# Reading a minibinder's interface with a bis(5'-nucleosyl)-tetraphosphatase

The target was a symmetrical bis(5'-nucleosyl)-tetraphosphatase from Betaproteobacteria, and the binder was a helical miniprotein of 74 residues. Every structure and outcome here was computed, with binding judged from modelled interfaces rather than measured.

Target sequence: MATYAIGDIQGCYTPFSRLLERIRFDPAVDRLWIAGDLVNRGPHSAEVIRLVRGFGEAAVTVLGNHDLYLLMVAARAAPRTRDDTLGGLLAADDRDELLDWLTHRPMVHVADGRILVHAGLVPQWDVAKAAALGREVETALRGERRHDFLKHLYGDKPVKWDDGLKGWDRLRFIVNVMTRMRCCTPDGRLALSAKGPPARAPSGTVPWFRVPKPAWRGHTVVCGHWSALGFHCEPGLIALDSGCVWGGKLTALRLDDGVAFQEDGQL

Starting binder: MRATIEEIERFLEENKDLLRFPGSNVEDLALYALEEYFSTDADSPRARALRRLIRLLAELLGRDEFFEVAEELQ

Here is the predicted structure of the unmutated complex.
Amino acid sequence: MATYAIGDIQGCYTPFSRLLERIRFDPAVDRLWIAGDLVNRGPHSAEVIRLVRGFGEAAVTVLGNHDLYLLMVAARAAPRTRDDTLGGLLAADDRDELLDWLTHRPMVHVADGRILVHAGLVPQWDVAKAAALGREVETALRGERRHDFLKHLYGDKPVKWDDGLKGWDRLRFIVNVMTRMRCCTPDGRLALSAKGPPARAPSGTVPWFRVPKPAWRGHTVVCGHWSALGFHCEPGLIALDSGCVWGGKLTALRLDDGVAFQEDGQL
Amino acid sequence: MRATIEEIERFLEENKDLLRFPGSNVEDLALYALEEYFSTDADSPRARALRRLIRLLAELLGRDEFFEVAEELQ
């Protein structure tokens, strides 16, 4: 039995299938952690969801920003962008089953001294707090105020965590950290416009995983999202987005021993 | 062998009926090509031409520069 972590799939069914064959993934005995962003950009978003759903309890996936985008447009809480690739999924006979399954995926997953999150964490949050904050988002996503939550989700503000944040501002901050962050100030102010590799982090910011003395220290964060960072491991961090949808690689890491497996990306 | 600017210009001229771009730097062209590719029917001749253009631009820019451009679409 092995546990594999995989980066952003983003509708890239063919690379995903090839990677599963390469690692000889057996859902009867193996486990899969997916860093989110199952959908969008790639050509086979529905097929990716169907495959992951078919693994049942053998697979855990967290919600990424493209997954939330799909939920927003399906709920008519946000307009579609011209360059999304979700048309086939939105027209599928089984779309409601796939969307319902996706809605019930967590914001984070914690097990075995690791936390799986799509993008990252701010220094103020220990892992227990991050999990509790993720559950606040999940409650809003699944509850009576779901449509209002989704309509108020987009935005770059606030940029600083405060325990007194309330309402949509609080939830938006949590989602922005967990699904969109790359760089922040050392005290955790988000720099959401920063999109380049770590070497080009804006003055006064650092990669989120390089803040001093973060409260989440002691766990290994497993994440994706930041394709310009690429496949990168350092103490406390496993970053797995190697740009599959942009023609890079799809990366799986066997968490048991740190062995990496890669398949050529979609383009 | 890495793509050259001349190869890209030749490719654009040969495919001008499918691909029309205003004068731009290479990074802006790469972003435009990615946006257009994702907006185009994957089975169309235009999508095939865009994919080839994107591969040429990625070869010219190199991985790190190309992925920094692509991050605008994340």

The starting design met a surface made mostly of loops. From the binder's second helix, Phe38 nestled among the target's Arg41, Asp83, Thr85, Val245 and Trp246, while Glu36 and Ser39 engaged the target's Arg82. The third helix reached the target's Leu267.

The fourth helix and terminal residue gathered Phe66, Ala70, Leu73 and Gln74 around the target's Trp246. Three binder glutamates on that helix paired with target arginines: Glu65 and Glu68 with Arg200, and Glu71 with Arg182. Each mutant was made from the working design, the best one up to that point, and compared with it.

## 1. Ser39→Trp and Gln74→Tyr

With Ser39→Trp and Gln74→Tyr together, predicted binding was sharply reduced. The binder's Ser39 had hydrogen-bonded to the target's Arg82, while Gln74 had bonded to the target's Asp241 and His225 backbone and rested against Trp246. The mutant could not be placed reliably, so its contacts were unknown. Large aromatic rings may have crowded these polar sites, but either change could have been responsible.

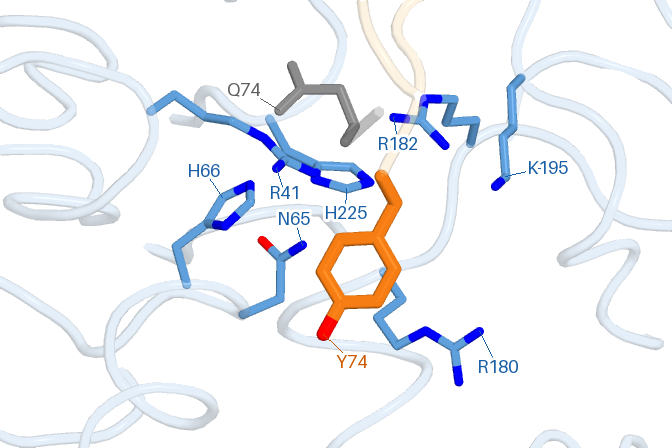
Gln74→Tyr near the target's Arg41, His66, Arg182 and His225, with the old side chain gray, the new one orange and target residues blue. Here and below, any dashes link polar atoms that lie close in one sampled model; some don't hold up in repeat predictions, and the text doesn't count them.

## 2. Ala70→Asp

Ala70→Asp, in the fourth helix, greatly reduced predicted binding. The alanine's methyl group had lain against the target's Trp246, and the mutant found no dependable binding position. Aspartate is larger and costly to strip of water, which probably made it a poor neighbour for the tryptophan ring.

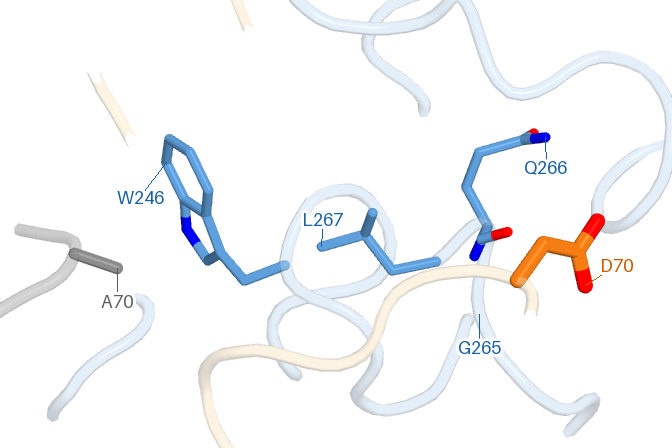
Ala70→Asp overlaid on the earlier design's pose, with the target's Trp246, Gln266 and Leu267.

## 3. Phe38→Gln and Glu71→Ala

Predicted binding was heavily reduced when Phe38→Gln was paired with Glu71→Ala. The model left the mutant's placement uncertain. Glutamine gave up the ring that had sat between the target's Arg41, Trp246 and their neighbours. Alanine could supply neither Glu71's salt bridge to the target's Arg182 nor its side-chain hydrogen bonds around Ser227 and Ala228. Both losses were plausible causes, and this mutant could not separate them.

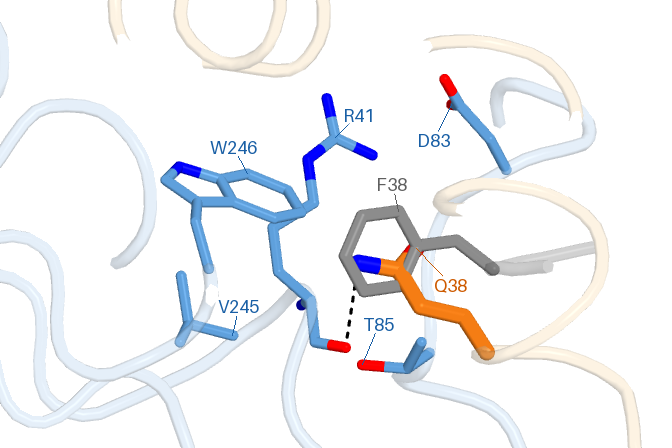
Phe38→Gln beside the target's Arg41, Asp83, Thr85, Val245 and Trp246.

## 4. Glu36→Gly and Phe38→Leu

Two changes in the second helix, Glu36→Gly and Phe38→Leu, reduced predicted binding. Gly36 lost the salt bridge to the target's Arg82, and the binder's Ser39 lost its hydrogen bonds there too. Leu38 still reached the target's Arg41 and Trp246, but no longer Asp83, Thr85 or Val245.

New contacts from the binder's Leu34 to Trp246 and Ile54 to Leu267 apparently did not compensate. Leucine may have underfilled the site, and glycine may have loosened the helix. The working design stayed as it was.

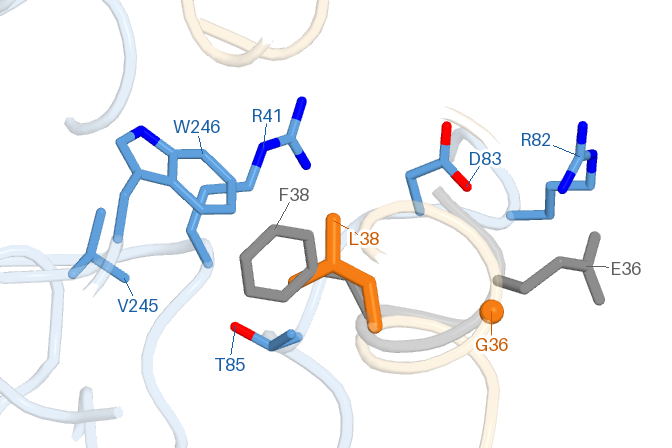
Glu36→Gly and Phe38→Leu, with the target's Arg41, Arg82, Asp83, Thr85, Val245 and Trp246.

## 5. Glu65→Ala

Glu65→Ala left predicted binding essentially unchanged. The salt bridge to the target's Arg200 disappeared, and the alanine made no lasting contact in its place. A charge pair may contribute little when water can satisfy both partners, and the binder's Glu68 was also available to this arginine. The change was not kept.

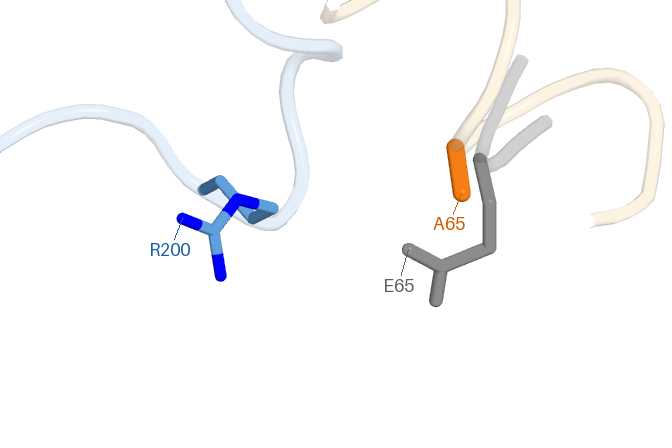
Glu65→Ala next to the target's Arg200.

## 6. Phe66→Leu and Leu73→Ile

The combination of Phe66→Leu and Leu73→Ile reduced predicted binding severely. Both original residues had leaned on the target's Trp246, and Leu73's backbone had hydrogen-bonded to the target's Arg41. No trustworthy arrangement emerged for the mutant.

Both replacements were hydrophobic, which suggested that shape mattered too. Leucine lacks phenylalanine's flat face, and isoleucine branches closer to the backbone than leucine does. Which difference counted remained open.

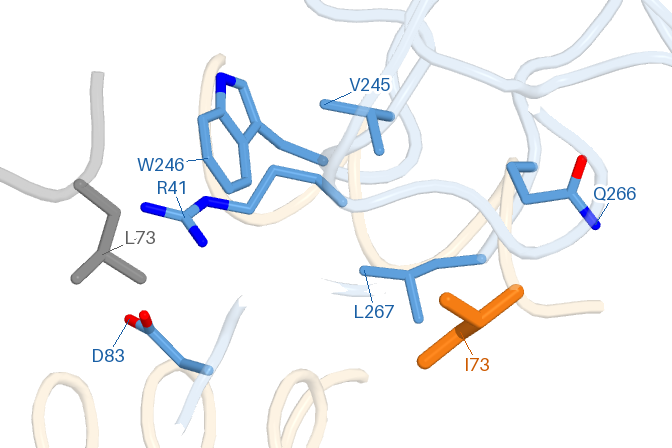
Leu73→Ile overlaid on the earlier design's pose, near the target's Arg41, Val245 and Trp246.

## 7. Asp41→Arg and Leu73→Asp

After Asp41→Arg and Leu73→Asp, predicted binding was much reduced. The binder's Asp41 had sat in a loop with no regular target partner, whereas Leu73 had touched the target's Trp246. With the mutant's position unresolved, replacing that hydrophobic contact with a charge looked the likelier cause, though the loop change could not be excluded.

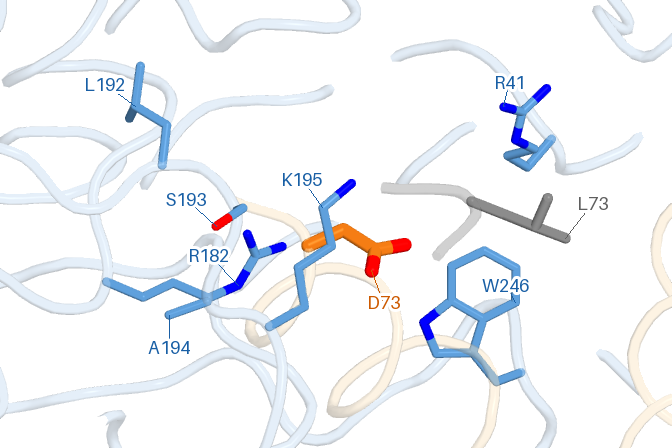
Leu73→Asp overlaid on the earlier design's pose, with the target's Arg41, Arg182, Lys195 and Trp246.

## 8. Glu65→Gln

Predicted binding was about the same with Glu65→Gln. Glutamine kept the side chain's length but dropped its charge, and it formed no persistent contact to replace the bridge to the target's Arg200. Like the alanine mutant, it suggested that this bridge was dispensable. The working design retained Glu65.

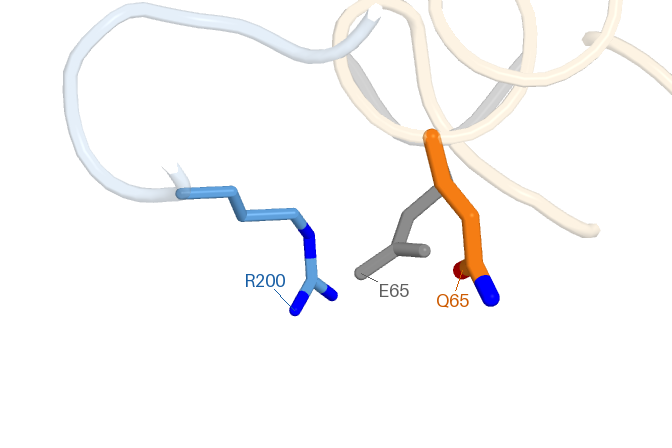
Glu65→Gln next to the target's Arg200.

## 9. Glu65→Ile and Phe66→Val

Making Glu65→Ile alongside Phe66→Val reduced predicted binding by a wide margin, and the model could not settle on a complex. Losing the bridge to the target's Arg200 had already been tolerated, so suspicion fell on removing Phe66's ring from the target's Trp246. However, isoleucine and valine both branch near the backbone, and two in a row might also have weakened the fourth helix.

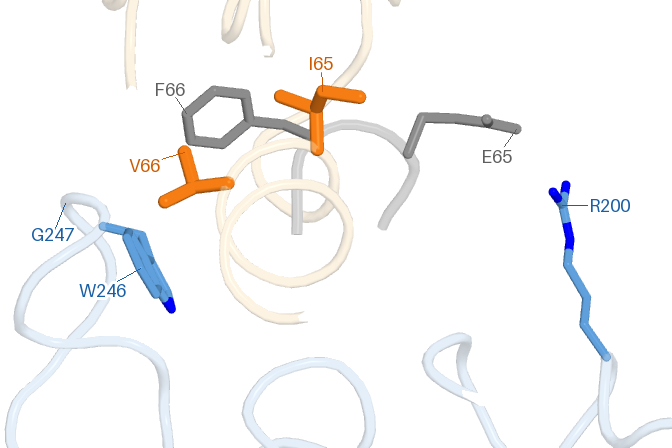
Glu65→Ile and Phe66→Val overlaid on the earlier design's pose, with the target's Arg200, Trp246 and Gly247.

## 10. Glu68→Ala

Glu68→Ala improved predicted binding. The glutamate had pressed against the target's Gly196, Pro197 and Arg200 and formed a salt bridge with that arginine. Alanine only grazed Lys195, Gly196 and Arg200, while the binder's Ile54 gained a contact with the target's Leu267.

The contacts alone did not explain the gain. Perhaps a small, helix-favoring residue let the binder settle more comfortably against this target loop. This mutant became the working design.

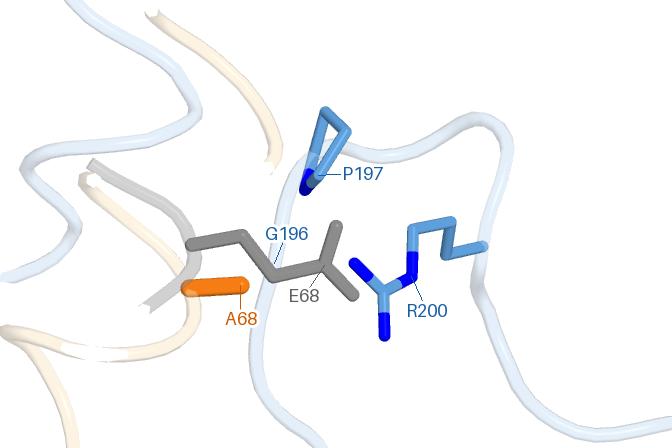
Glu68→Ala facing the target's Gly196, Pro197 and Arg200.

## 11. Glu71→Tyr and Gln74→Lys

Glu71→Tyr with Gln74→Lys left predicted binding greatly reduced. In the working design, Glu71 had bridged to the target's Arg182 and hydrogen-bonded to Ser227 and the backbones of Gly196, Ser227 and Ala228. Gln74 had bonded to the target's His225 backbone and Ser227.

The mutant had no convincing placement. Removing an acid and adding a base near the target's Arg182 and Lys195 may have spoiled the charge match, though neither change was tested alone.

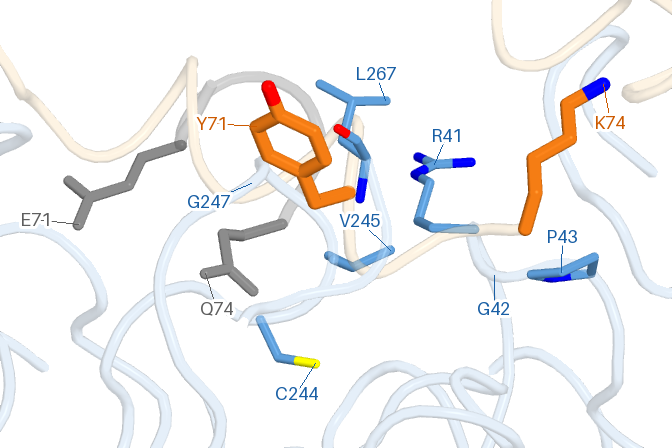
Glu71→Tyr and Gln74→Lys overlaid on the earlier design's pose, with the target's Arg41, Cys244, Val245 and Leu267.

## 12. Leu73→Asp

On its own, Leu73→Asp sharply reduced predicted binding, and the binder's position again became uncertain. This change was therefore enough to do the damage without mutant 7's loop change. Aspartate could in principle have kept the backbone hydrogen bond to the target's Arg41, so the likely problem was the short, charged side chain replacing leucine against Trp246.

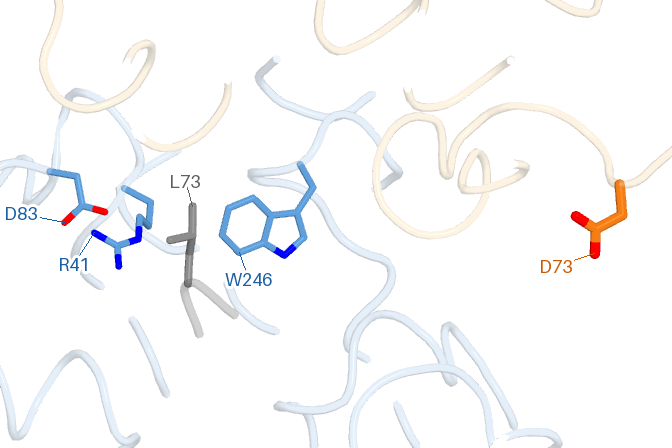
Leu73→Asp overlaid on the earlier design's pose, with the target's Arg41, Asp83 and Trp246.

## 13. Ser39→Ala and Gln74→Asp

Predicted binding improved with Ser39→Ala and Gln74→Asp. Ala39 gave up serine's hydrogen bond to the target's Arg82 backbone but fitted against Arg82 and Asp83. Asp74 lost glutamine's contacts with the target's Ser227 and Trp246, but hydrogen-bonded to His66 and His225 and formed a salt bridge with Arg182.

Those polar partners may have outweighed the repulsion from the target's nearby Asp37, although the credit could not be divided between the two changes. Both were carried into the working design.

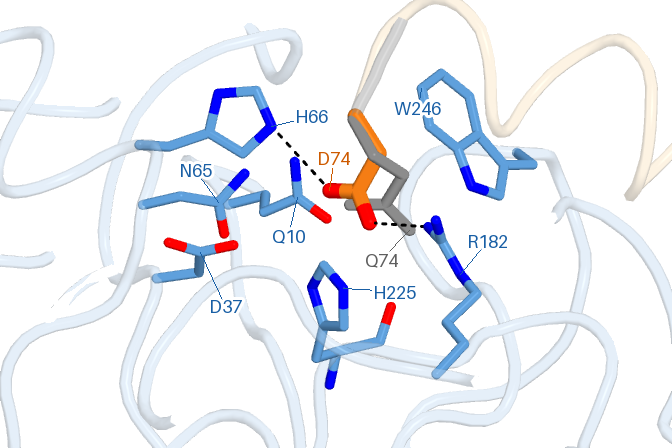
Gln74→Asp among the target's Asp37, His66, Arg182, His225 and Trp246.

## 14. Asp43→Gly

With Asp43→Gly, predicted binding was effectively unchanged. Neither residue at this binder loop position made sustained contact with the target, which probably explained why losing the charge mattered so little. The change was not adopted.

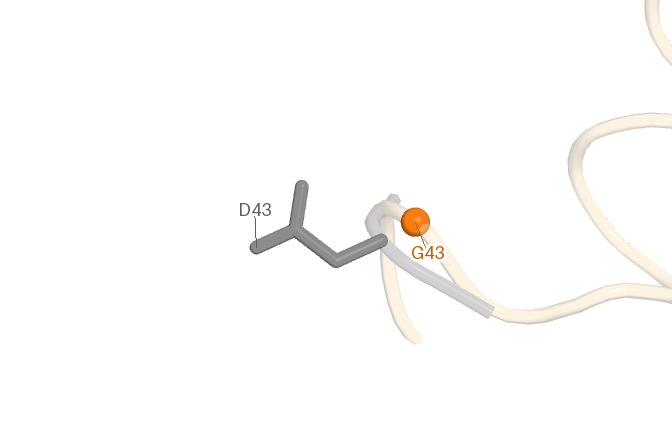
Asp43→Gly, with no target residue close enough to be drawn.

## 15. Lys16→Arg and Ala42→Glu

Lys16→Arg and Ala42→Glu together left predicted binding roughly unchanged. Position 16, in the binder's first helix, stayed clear of the target. In the binder's loop, Glu42 reached the target's Pro43 where alanine had no regular partner, but this peripheral contact seemed to add little. Neither change was kept.

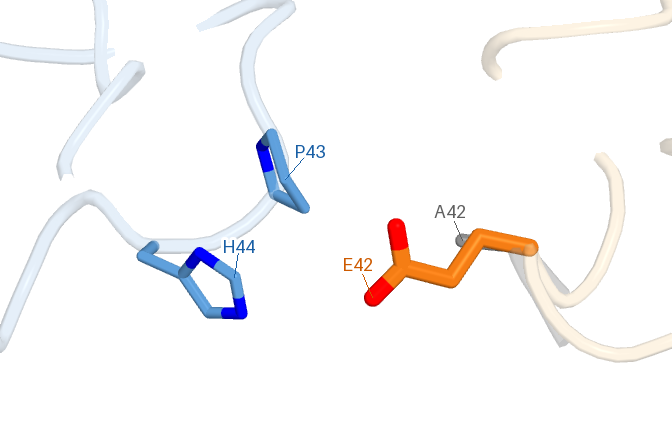
Ala42→Glu near the target's Pro43 and His44.

## The resulting design

The best design was mutant 13, carrying Ser39→Ala, Glu68→Ala and Gln74→Asp. Its predicted binding was greatly improved over the start, and its interface was modelled with confidence.

Final binder: MRATIEEIERFLEENKDLLRFPGSNVEDLALYALEEYFATDADSPRARALRRLIRLLAELLGRDEFFAVAEELD

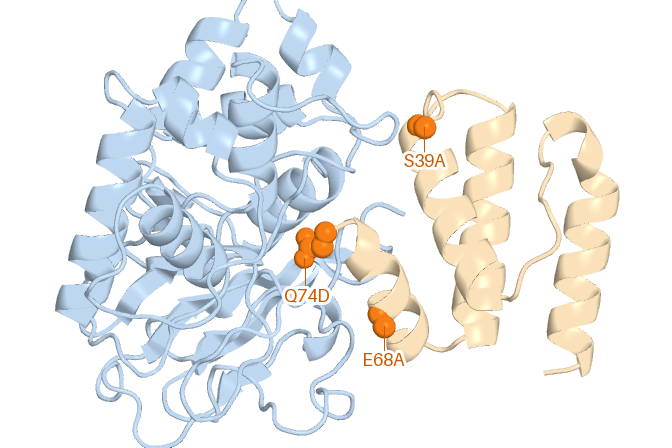
The whole final complex, with the target pale blue, the binder pale orange and the side chains that differ from the start as orange spheres.

## What this target wants from a binder

The predictions favored close hydrophobic packing around the target's Trp246, with small Ala70 and well-shaped Leu73 on the binder. Aspartate at either position was enough to upset the modelled complex. They also favored keeping the aromatic Phe38 and Phe66, although these were only changed in pairs, and Phe66 no longer touched Trp246 consistently in the final model. The untested Phe67 did.

Near the target's Arg182, the favored binder residues were acidic: Glu71, which also bonded to the backbone around Ser227, and Asp74, which reached His66 and His225. The best design kept Glu36 paired with the target's Arg82, with a small alanine at binder position 39. Paired changes that put bulky aromatics at 39, 71 or 74, or lysine at 74, fared poorly.

Finally, the predictions did not reward every salt bridge. Beside the target's Arg200, binder position 65 tolerated neutral alanine or glutamine, and position 68 did better with alanine than with glutamate. The changes tried at binder positions 16, 42 and 43, outside the main interface, offered no predicted gain.